Researcher: The target is antibiotic biosynthesis monooxygenase from Alphaproteobacteria: MGLHQDARYVVIFKSRIKPEVPGYYELADDLEQLAMDEFRCVARENFRNPNREGVSLSYWQSLDDIKAWKEAAKHRMAHKIGSERWYEDYALEICEIHRSYQMGDHDLG

The starting nanobody, numbered sequentially along its chain, is: QVQLQESGGGLVQPGGSLRLSCAASGSTLSKYFVGWYRQPPGKQREWVATITRRGNTFYADSVKGRFAISRDNAKNTVYLQMNDLKPEDTAVYYCNAERYTYDSWGQGTQVTVSS

The predicted pose of the binder on its target:
């Protein structure tokens, strides 16, 4: 589980999926891999609990890349398939990373 | 730039079948989200089916169970198998390939379902 690399931004996507989501995991995985392959996403992490609540973290060097990714994902997912069929709720935040360190780093203060 | 050419349209009776082809040149379709769209007479273009870069398939509710999209990477071609055709399926069918923030369209092929 790595911290920063060259990332300046993190996108935090929180969601609760519906009990039945045919095709969701396949498309989500396709779109996340697309972010890495074509949109310069530098890293990603996904966490899910047993109550269908999840957090997706993606790491980026530029806001322009995030914007391009969001538009492409929205077009491929929401316009065609209708993302509301899979989500009960979701929220997204785009954050700038000001400081990073991890266990074992010398900078604790 | 990818160039797309649809083929396989025609006149068919209700309940019949057709297979549409979307042949690509200039780039490989395996790098793209490829979709079929249709424009019925006097209506707006509507989405029909998509195959993703990884081969996952998705369908509009109106065609689910009757249509199947597939890709043959060796022929650089995407197909739409259309079964149990209905008069409501009458439209010009277009192939679309998406990559990054760009897409490309073919010129379309006419499908007419009539007795």
């Amino acid at each position: 589980m790595g911290l920063h690399q060259d990332a300046r931004y993190v996108v935090i996507f929180k969601s609760r999926i519906k009990p039945e989501v045919p095709g969701y995991y396949e498309l989500a995985d396709d779109l996340e891999q697309l972010a890495m392959d074509e949109f310069r996403c530098v890293a990603r992490e996904n966490f899910r609990n047993p109550n269908r609540e999840g957090v997706s973290l993606s790491y980026w060097q530029s806001l322009d890349d995030i914007k391009a990714w969001k538009e492409a994902a929205k077009h491929r997912m929401a316009h065609k398939i209708g993302s509301e069929r899979w989500y009960e709720d979701y929220a997204l935040e785009i954050c700038e990373i000001h400081r990073s360190y991890q266990m074992g780093d010398h900078d604790l203060g | 730039q990818v160039q797309l050419q649809e083929s396989g349209g025609g006149l068919v009776q209700p309940g019949g079948s057709l297979r549409l082809s979307c042949a690509a040149s200039g780039s490989t379709l395996s790098k793209y989200f490829v979709g079929w769209y249709r424009q019925p007479p006097g209506k707006q273009r509507e989405w029909v089916a998509t195959i993703t870069r990884r081969g996952n398939t998705f369908y509009a509710d109106s065609v689910k169970g009757r249509f199947a999209i597939s890709r043959d990477n060796a022929k650089n071609t995407v197909y739409l198998q259309m079964n149990d055709l209905k008069p409501e399926d009458t439209a010009v069918y277009y192939c679309n390939a998406e990559r990054y923030t760009y897409d490309s369209w073919g010129q379309g092929t006419q499908v007419t379902v009539s007795s």

Modeller: Every structure here, and every gain, loss or neutral effect, is computed rather than measured.

Researcher: What do Leu29Ile, Arg54Gly, Asn56His and Glu98Asp do to the binder?

Modeller: Predicted affinity is essentially unchanged, so the starting design remains the current lead. In a shifted pose, Asp98 keeps the salt bridges to target Arg76 and Lys80. Gly54 gives up one to target Asp29 but gains a backbone hydrogen bond to target Glu26, perhaps compensating.

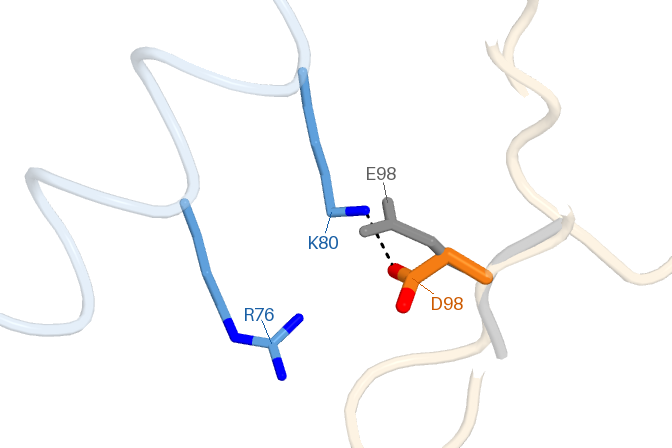
Glu98Asp near target Arg76 and Lys80, with the old binder overlaid on the new pose: old side chain gray, new orange, target blue. The close-ups each come from a single predicted structure, whose polar contacts are dashed; some don't hold up in repeat predictions, and the text doesn't count them.

Researcher: And Phe33Gln, Arg53Tyr, Glu98Gly and Thr101Ile?

Modeller: The calculation strongly disfavors them. The variant has no reliable pose, so explanations are inferences from the current lead. There, Phe33 in CDR1 rests against target Leu31 and Leu34, while Arg53 in CDR2 pairs with target Asp37 and Glu38. Glutamine is less hydrophobic, and tyrosine lacks the charge.

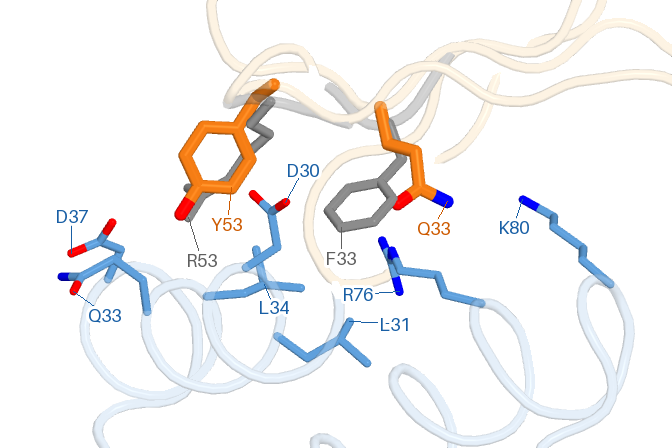
Arg53Tyr and Phe33Gln overlaid on the earlier pose, near target Leu31, Leu34 and Asp37.

Researcher: What about Arg53Trp, Phe58Gln, Glu98Gln and Arg99Gln?

Modeller: A large predicted loss, with placement uncertain. Besides removing charges, this takes away the CDR2 ring lying against target Gly23, Leu27 and Ile81, a nonpolar patch that probably suits glutamine poorly.

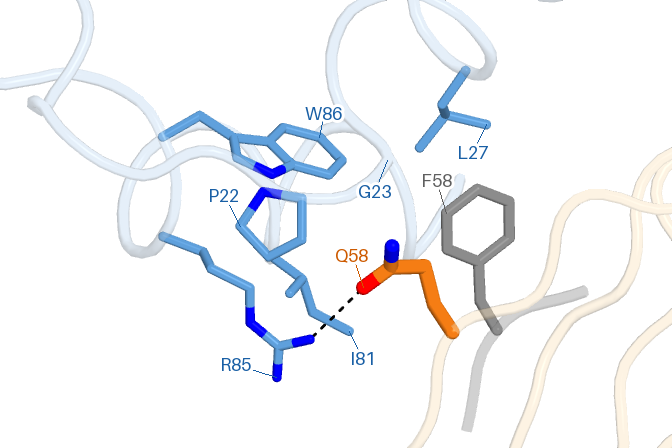
Phe58Gln with target Gly23, Leu27 and Ile81.

Researcher: Arg53Leu, Arg54Leu, Glu98Gln and Tyr100Asn?

Modeller: Predicted affinity falls sharply, and no dependable pose emerges. Leucines cannot reproduce the arginines' salt bridges to the target's acidic helix, and asparagine probably covers target Phe39 and Ala68 less well than CDR3's Tyr100 does.

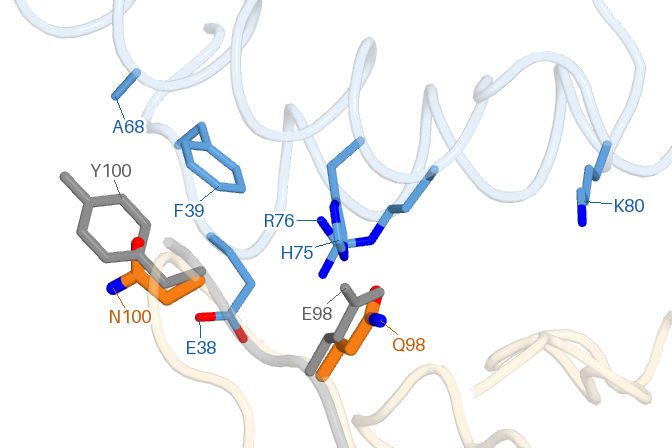
Tyr100Asn and Glu98Gln with target Phe39, Ala68, Arg76 and Lys80.

Researcher: How do Lys31Pro, Phe33His, Arg54His and Tyr100Gln fare?

Modeller: They score far below the current lead, with the complex unresolved. Histidine keeps a ring at 33 but may be too polar for the target leucines, and proline could distort CDR1.

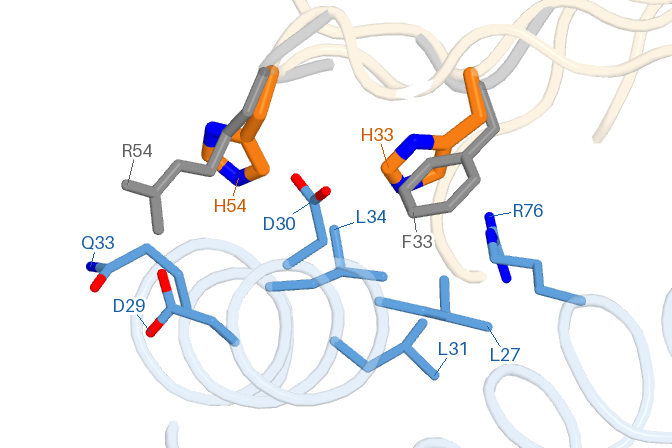
Phe33His and Arg54His overlaid on the earlier pose, near target Asp29, Leu31 and Leu34.

Researcher: Thr52Arg, Arg54Gln, Arg99Ala and Tyr100Arg?

Modeller: These are predicted to impair binding severely. Thr52 in CDR2 hydrogen-bonds to target Asp30. Arginine offers a complementary charge but may be too long there, though the uncertain pose leaves that open.

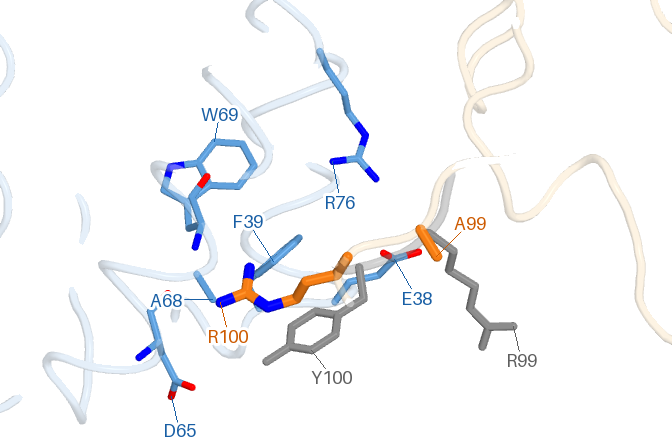
Tyr100Arg and Arg99Ala overlaid on the earlier pose, near target Glu38, Phe39 and Asp65.

Researcher: What happens with Phe33Trp, Asn56His, Glu98Thr and Arg99Trp?

Modeller: Predicted affinity falls, and the binding geometry is unclear. Tryptophan may crowd the target leucines beside position 33, while threonine cannot form Glu98's salt bridges.

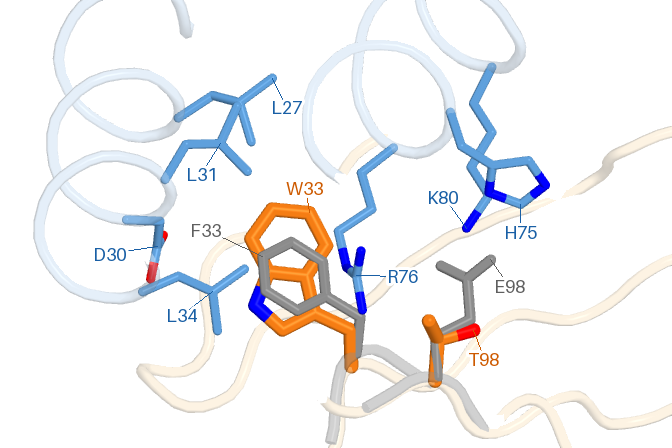
Phe33Trp and Glu98Thr overlaid on the earlier pose, near target Leu31, Leu34, Arg76 and Lys80.

Researcher: And Arg53Asp, Phe58Gln, Arg99Gly and Tyr100Leu?

Modeller: That variant is heavily disfavored by the calculation and has no trustworthy placement. Aspartate at 53 would face target Asp37 and Glu38, plausibly turning attraction into repulsion, and the ring at 58 is gone too.

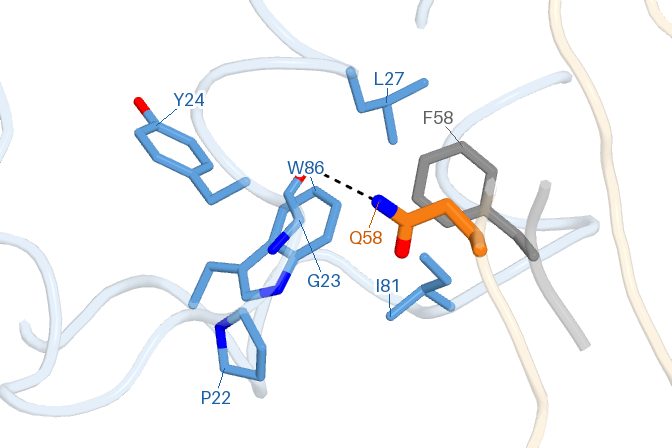
Phe58Gln with target Gly23, Leu27, Ile81 and Trp86.

Researcher: Phe33Tyr, Thr52His, Arg53Asn and Tyr100Lys?

Modeller: The predicted loss is large, and the pose doubtful. Tyrosine could push a hydroxyl against the target leucines, while asparagine lacks Arg53's reach and charge.

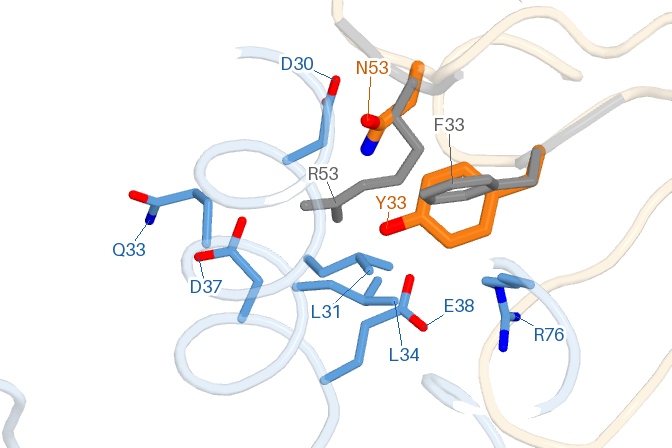
Phe33Tyr and Arg53Asn overlaid on the earlier pose, near target Leu31, Leu34 and Asp37.

Researcher: What about Glu98Phe, Arg99Gly, Tyr100Lys and Thr101Arg?

Modeller: Predicted affinity rises greatly, and this variant becomes the current lead. The pose shifts as CDR3 changes partners. Position 98 trades salt bridges with target Arg76 and Lys80 for packing against target Leu34, Phe39, Ala72 and Arg76. Lys100 leaves the tyrosine's contacts to pair with target Glu38. Arg101, replacing a marginal threonine, lies against target Phe39 and pairs with target Asp65, despite the like charge of target Arg40 nearby. Gly99 contributes little contact.

A hydrophobic ring with positive neighbours seems to suit this nonpolar patch and its acidic rim. No single substitution earns the credit, and Arg99Gly and Tyr100Lys both appear in earlier disfavored variants.

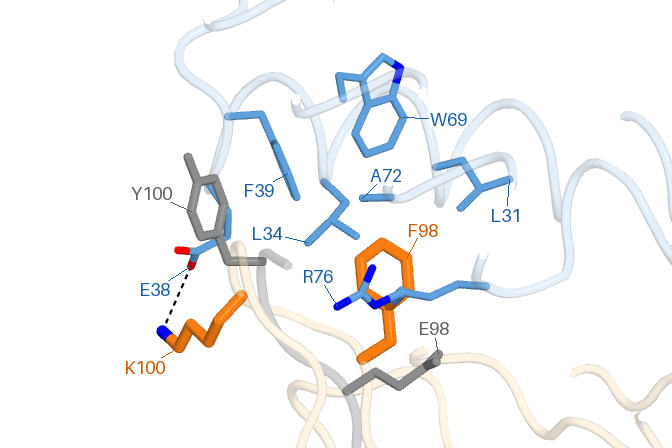
Glu98Phe and Tyr100Lys with target Leu34, Glu38, Phe39 and Ala72.

Researcher: From there, Tyr59Pro, Gly99Asp, Arg101Leu and Asp103Lys?

Modeller: The variant scores far below the current lead and cannot be placed reliably. Arg101's salt bridge to target Asp65 and Asp103's to target Arg76 become impossible. Proline may also disturb Tyr59's backbone hydrogen bond to target Arg85.

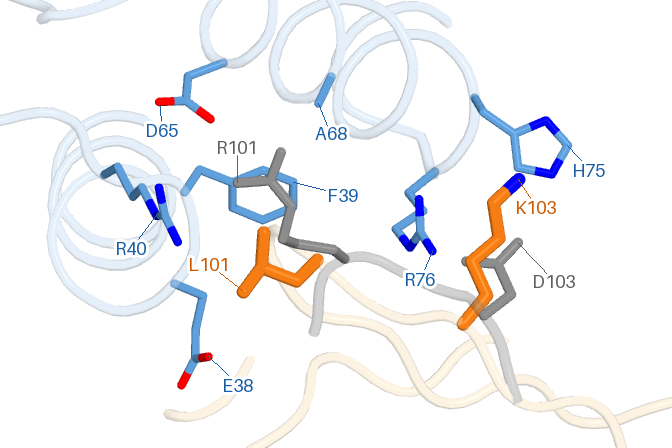
Arg101Leu and Asp103Lys overlaid on the earlier pose, near target Phe39, Asp65 and Arg76.

Researcher: Arg54Glu, Asn56Lys, Tyr59Gln and Gly99Ser?

Modeller: Predicted affinity falls steeply, without a settled pose. Arg54 pairs with target Asp29 and Asp30 in the current lead, so glutamate would probably be repelled.

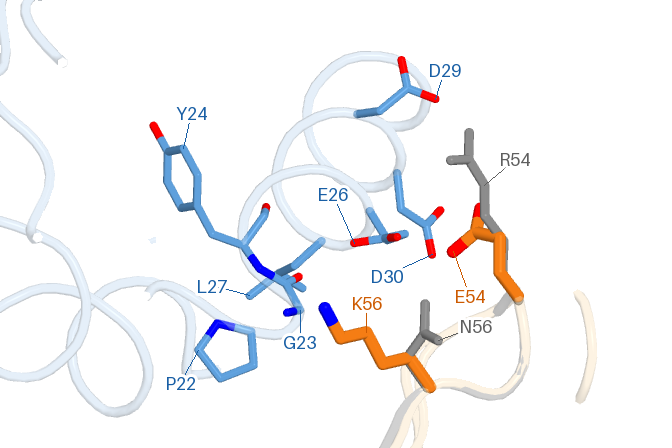
Arg54Glu and Asn56Lys overlaid on the earlier pose, near target Glu26, Asp29 and Asp30.

Researcher: How about Lys31Arg, Arg54Ser, Asn56His and Tyr102Thr?

Modeller: They score about level with the current lead, which stays. Ser54 replaces the salt bridges with a hydrogen bond to target Asp30, and Arg53 loses its contacts with that residue. Possibly offsetting this, Arg31 newly reaches target Glu38 and His56 rests against target Glu26.

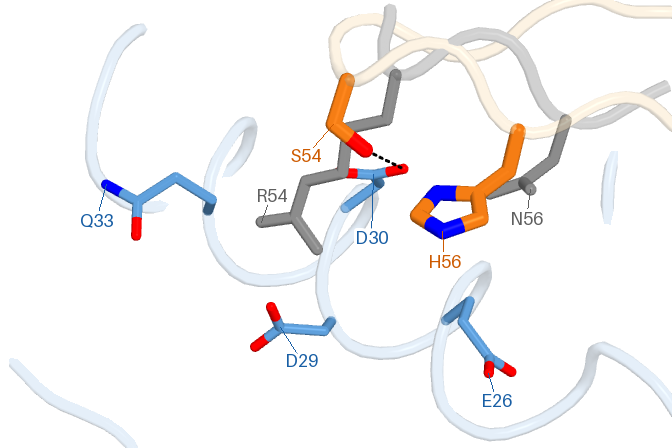
Arg54Ser and Asn56His with target Glu26, Asp29 and Asp30.

Researcher: And Leu29Ile, Lys31Arg, Arg54Gly and Tyr102Thr?

Modeller: A large predicted loss, with the pose undetermined. Glycine removes Arg54's salt bridges, and the other positions have little target contact. Yet each substitution also appears in a neutral variant, so the contacts alone don't explain this result.

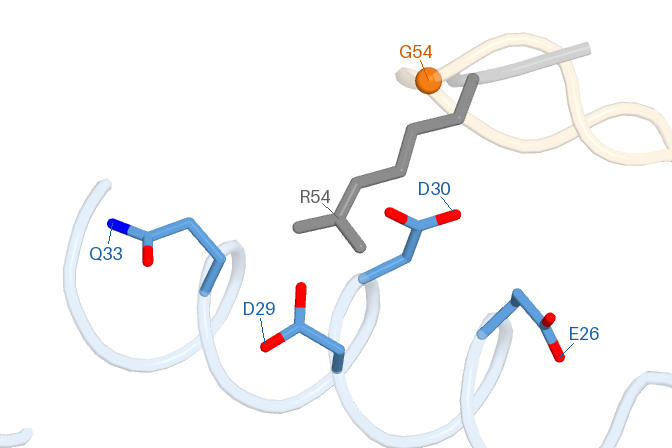
Arg54Gly with target Glu26, Asp29 and Asp30.

Researcher: Phe33Leu, Arg54Tyr, Phe58Val and Lys100Gln?

Modeller: The calculation disfavors these strongly and finds no convincing pose. Smaller side chains may underfill the spaces both phenylalanines occupy, and the salt bridges from 54 and 100 are forfeited.

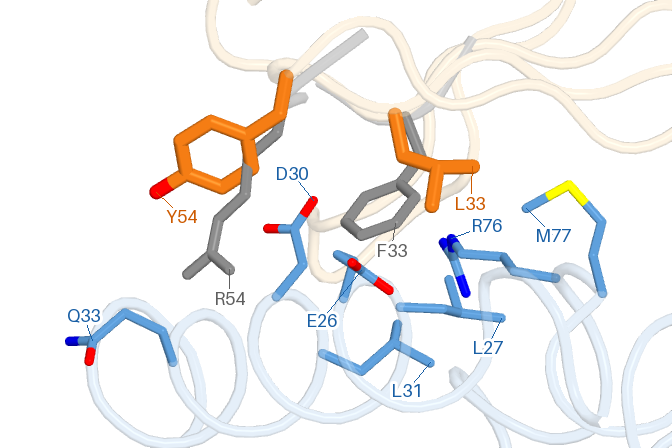
Phe33Leu and Arg54Tyr overlaid on the earlier pose, near target Leu27, Asp30 and Leu31.

Researcher: What about Phe33Ile, Thr52Arg, Arg54Ser and Tyr59Leu?

Modeller: They are predicted to impair binding greatly, with placement again unclear. Ser54 is tolerated in another combination, so suspicion falls more on the others. Branched isoleucine may fit the target leucines poorly, or Arg52 may crowd target Leu27 and Asp30.

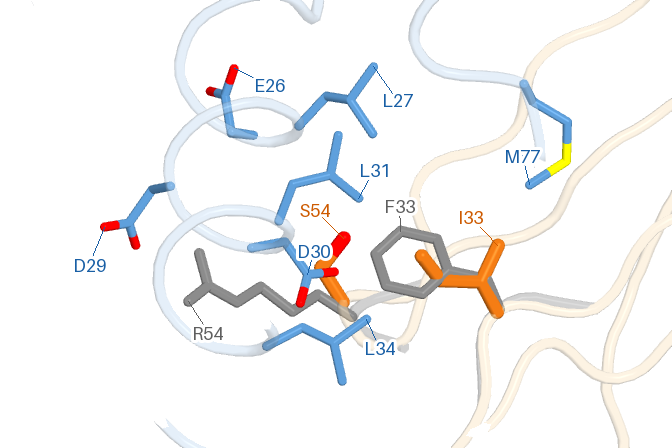
Phe33Ile and Arg54Ser overlaid on the earlier pose, near target Asp30, Leu31 and Leu34.

Researcher: Thr52Ile, Asn56His, Phe58Tyr and Tyr102Thr?

Modeller: This is a predicted gain, making it the current lead. Ile52 sits against target Leu27 and Asp30, which threonine only grazes in the preceding lead. Tyr58 loses contact with target Ile81 but stays against target Gly23, Leu27 and Trp86, adding hydrogen bonds to the Gly23 and Leu27 backbone. His56 meets target Glu26, and Thr102 has no lasting contact. Elsewhere, framework Asp61 gains a salt bridge to target Arg85.

Asn56His and Tyr102Thr also occur together in a neutral variant, which points to 52 and 58 without separating them.

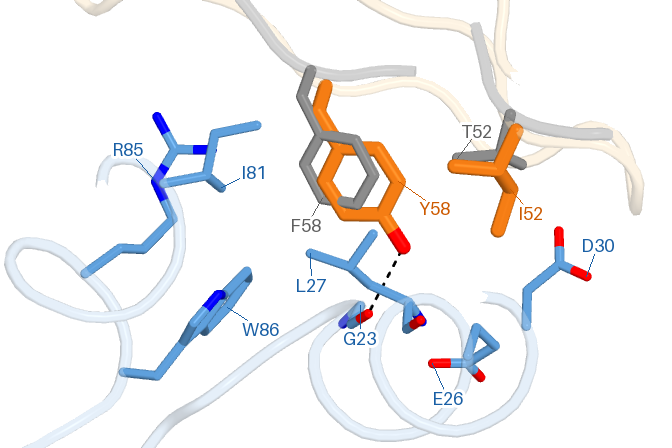
Phe58Tyr and Thr52Ile with target Gly23, Leu27, Asp30 and Trp86.

Researcher: And Phe33Arg, Arg53Leu, Tyr58Trp and Asp103Ser?

Modeller: Predicted affinity falls a long way, and the pose is unreliable. Arg33 would put charge against the target leucines, Leu53 cannot pair with target Asp30 and Asp37, and Trp58 lacks tyrosine's hydroxyl.

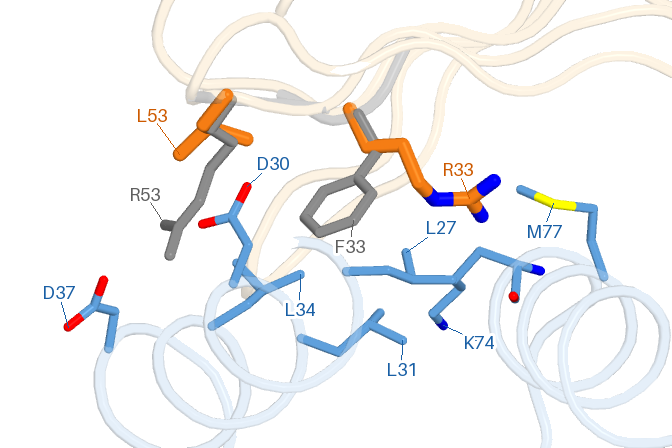
Phe33Arg and Arg53Leu overlaid on the earlier pose, near target Asp30, Leu31, Leu34 and Asp37.

Researcher: Which design comes out best overall?

Modeller: The one carrying Thr52Ile, Asn56His, Phe58Tyr, Glu98Phe, Arg99Gly, Tyr100Lys, Thr101Arg and Tyr102Thr. It scores far above the start, with a confidently modelled interface: QVQLQESGGGLVQPGGSLRLSCAASGSTLSKYFVGWYRQPPGKQREWVATIIRRGHTYYADSVKGRFAISRDNAKNTVYLQMNDLKPEDTAVYYCNAFGKRTDSWGQGTQVTVSS

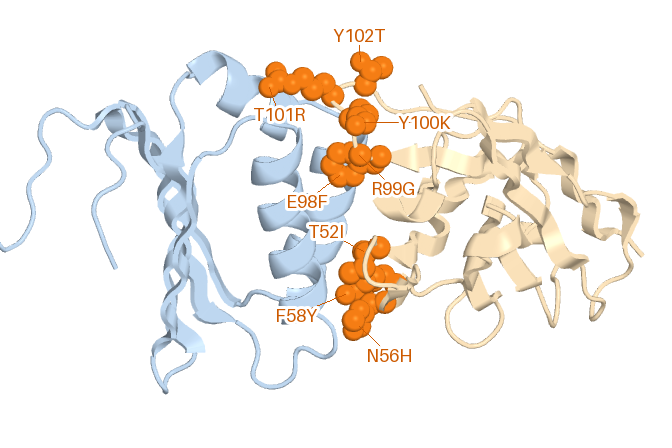
The final complex, with the target pale blue, the binder pale orange and changed side chains as orange spheres.

Researcher: What does this target want from a binder?

Modeller: The predictions favor hydrophobic contact bordered by positive charge. Phe33 and Phe98 cover target Leu31, Leu34 and Phe39 between them. Ile52 and Tyr58 meet target Leu27, with tyrosine also hydrogen-bonding to the backbone, and framework Trp47 covers target Met77 and Ile81. Around these, Arg53 pairs with target Asp30 and Asp37, Arg54 with target Asp29, Lys100 with target Glu38 and Arg101 with target Asp65.

The predictions argue against replacing Phe33 or Arg53, since every variant doing so scores lower, whereas position 54 sometimes tolerates a small residue. They also discourage acids at 53 or 54, arginine or histidine at 52, and glutamine, valine or tryptophan at 58. Because the substitutions come in groups, these preferences are inferences from combinations.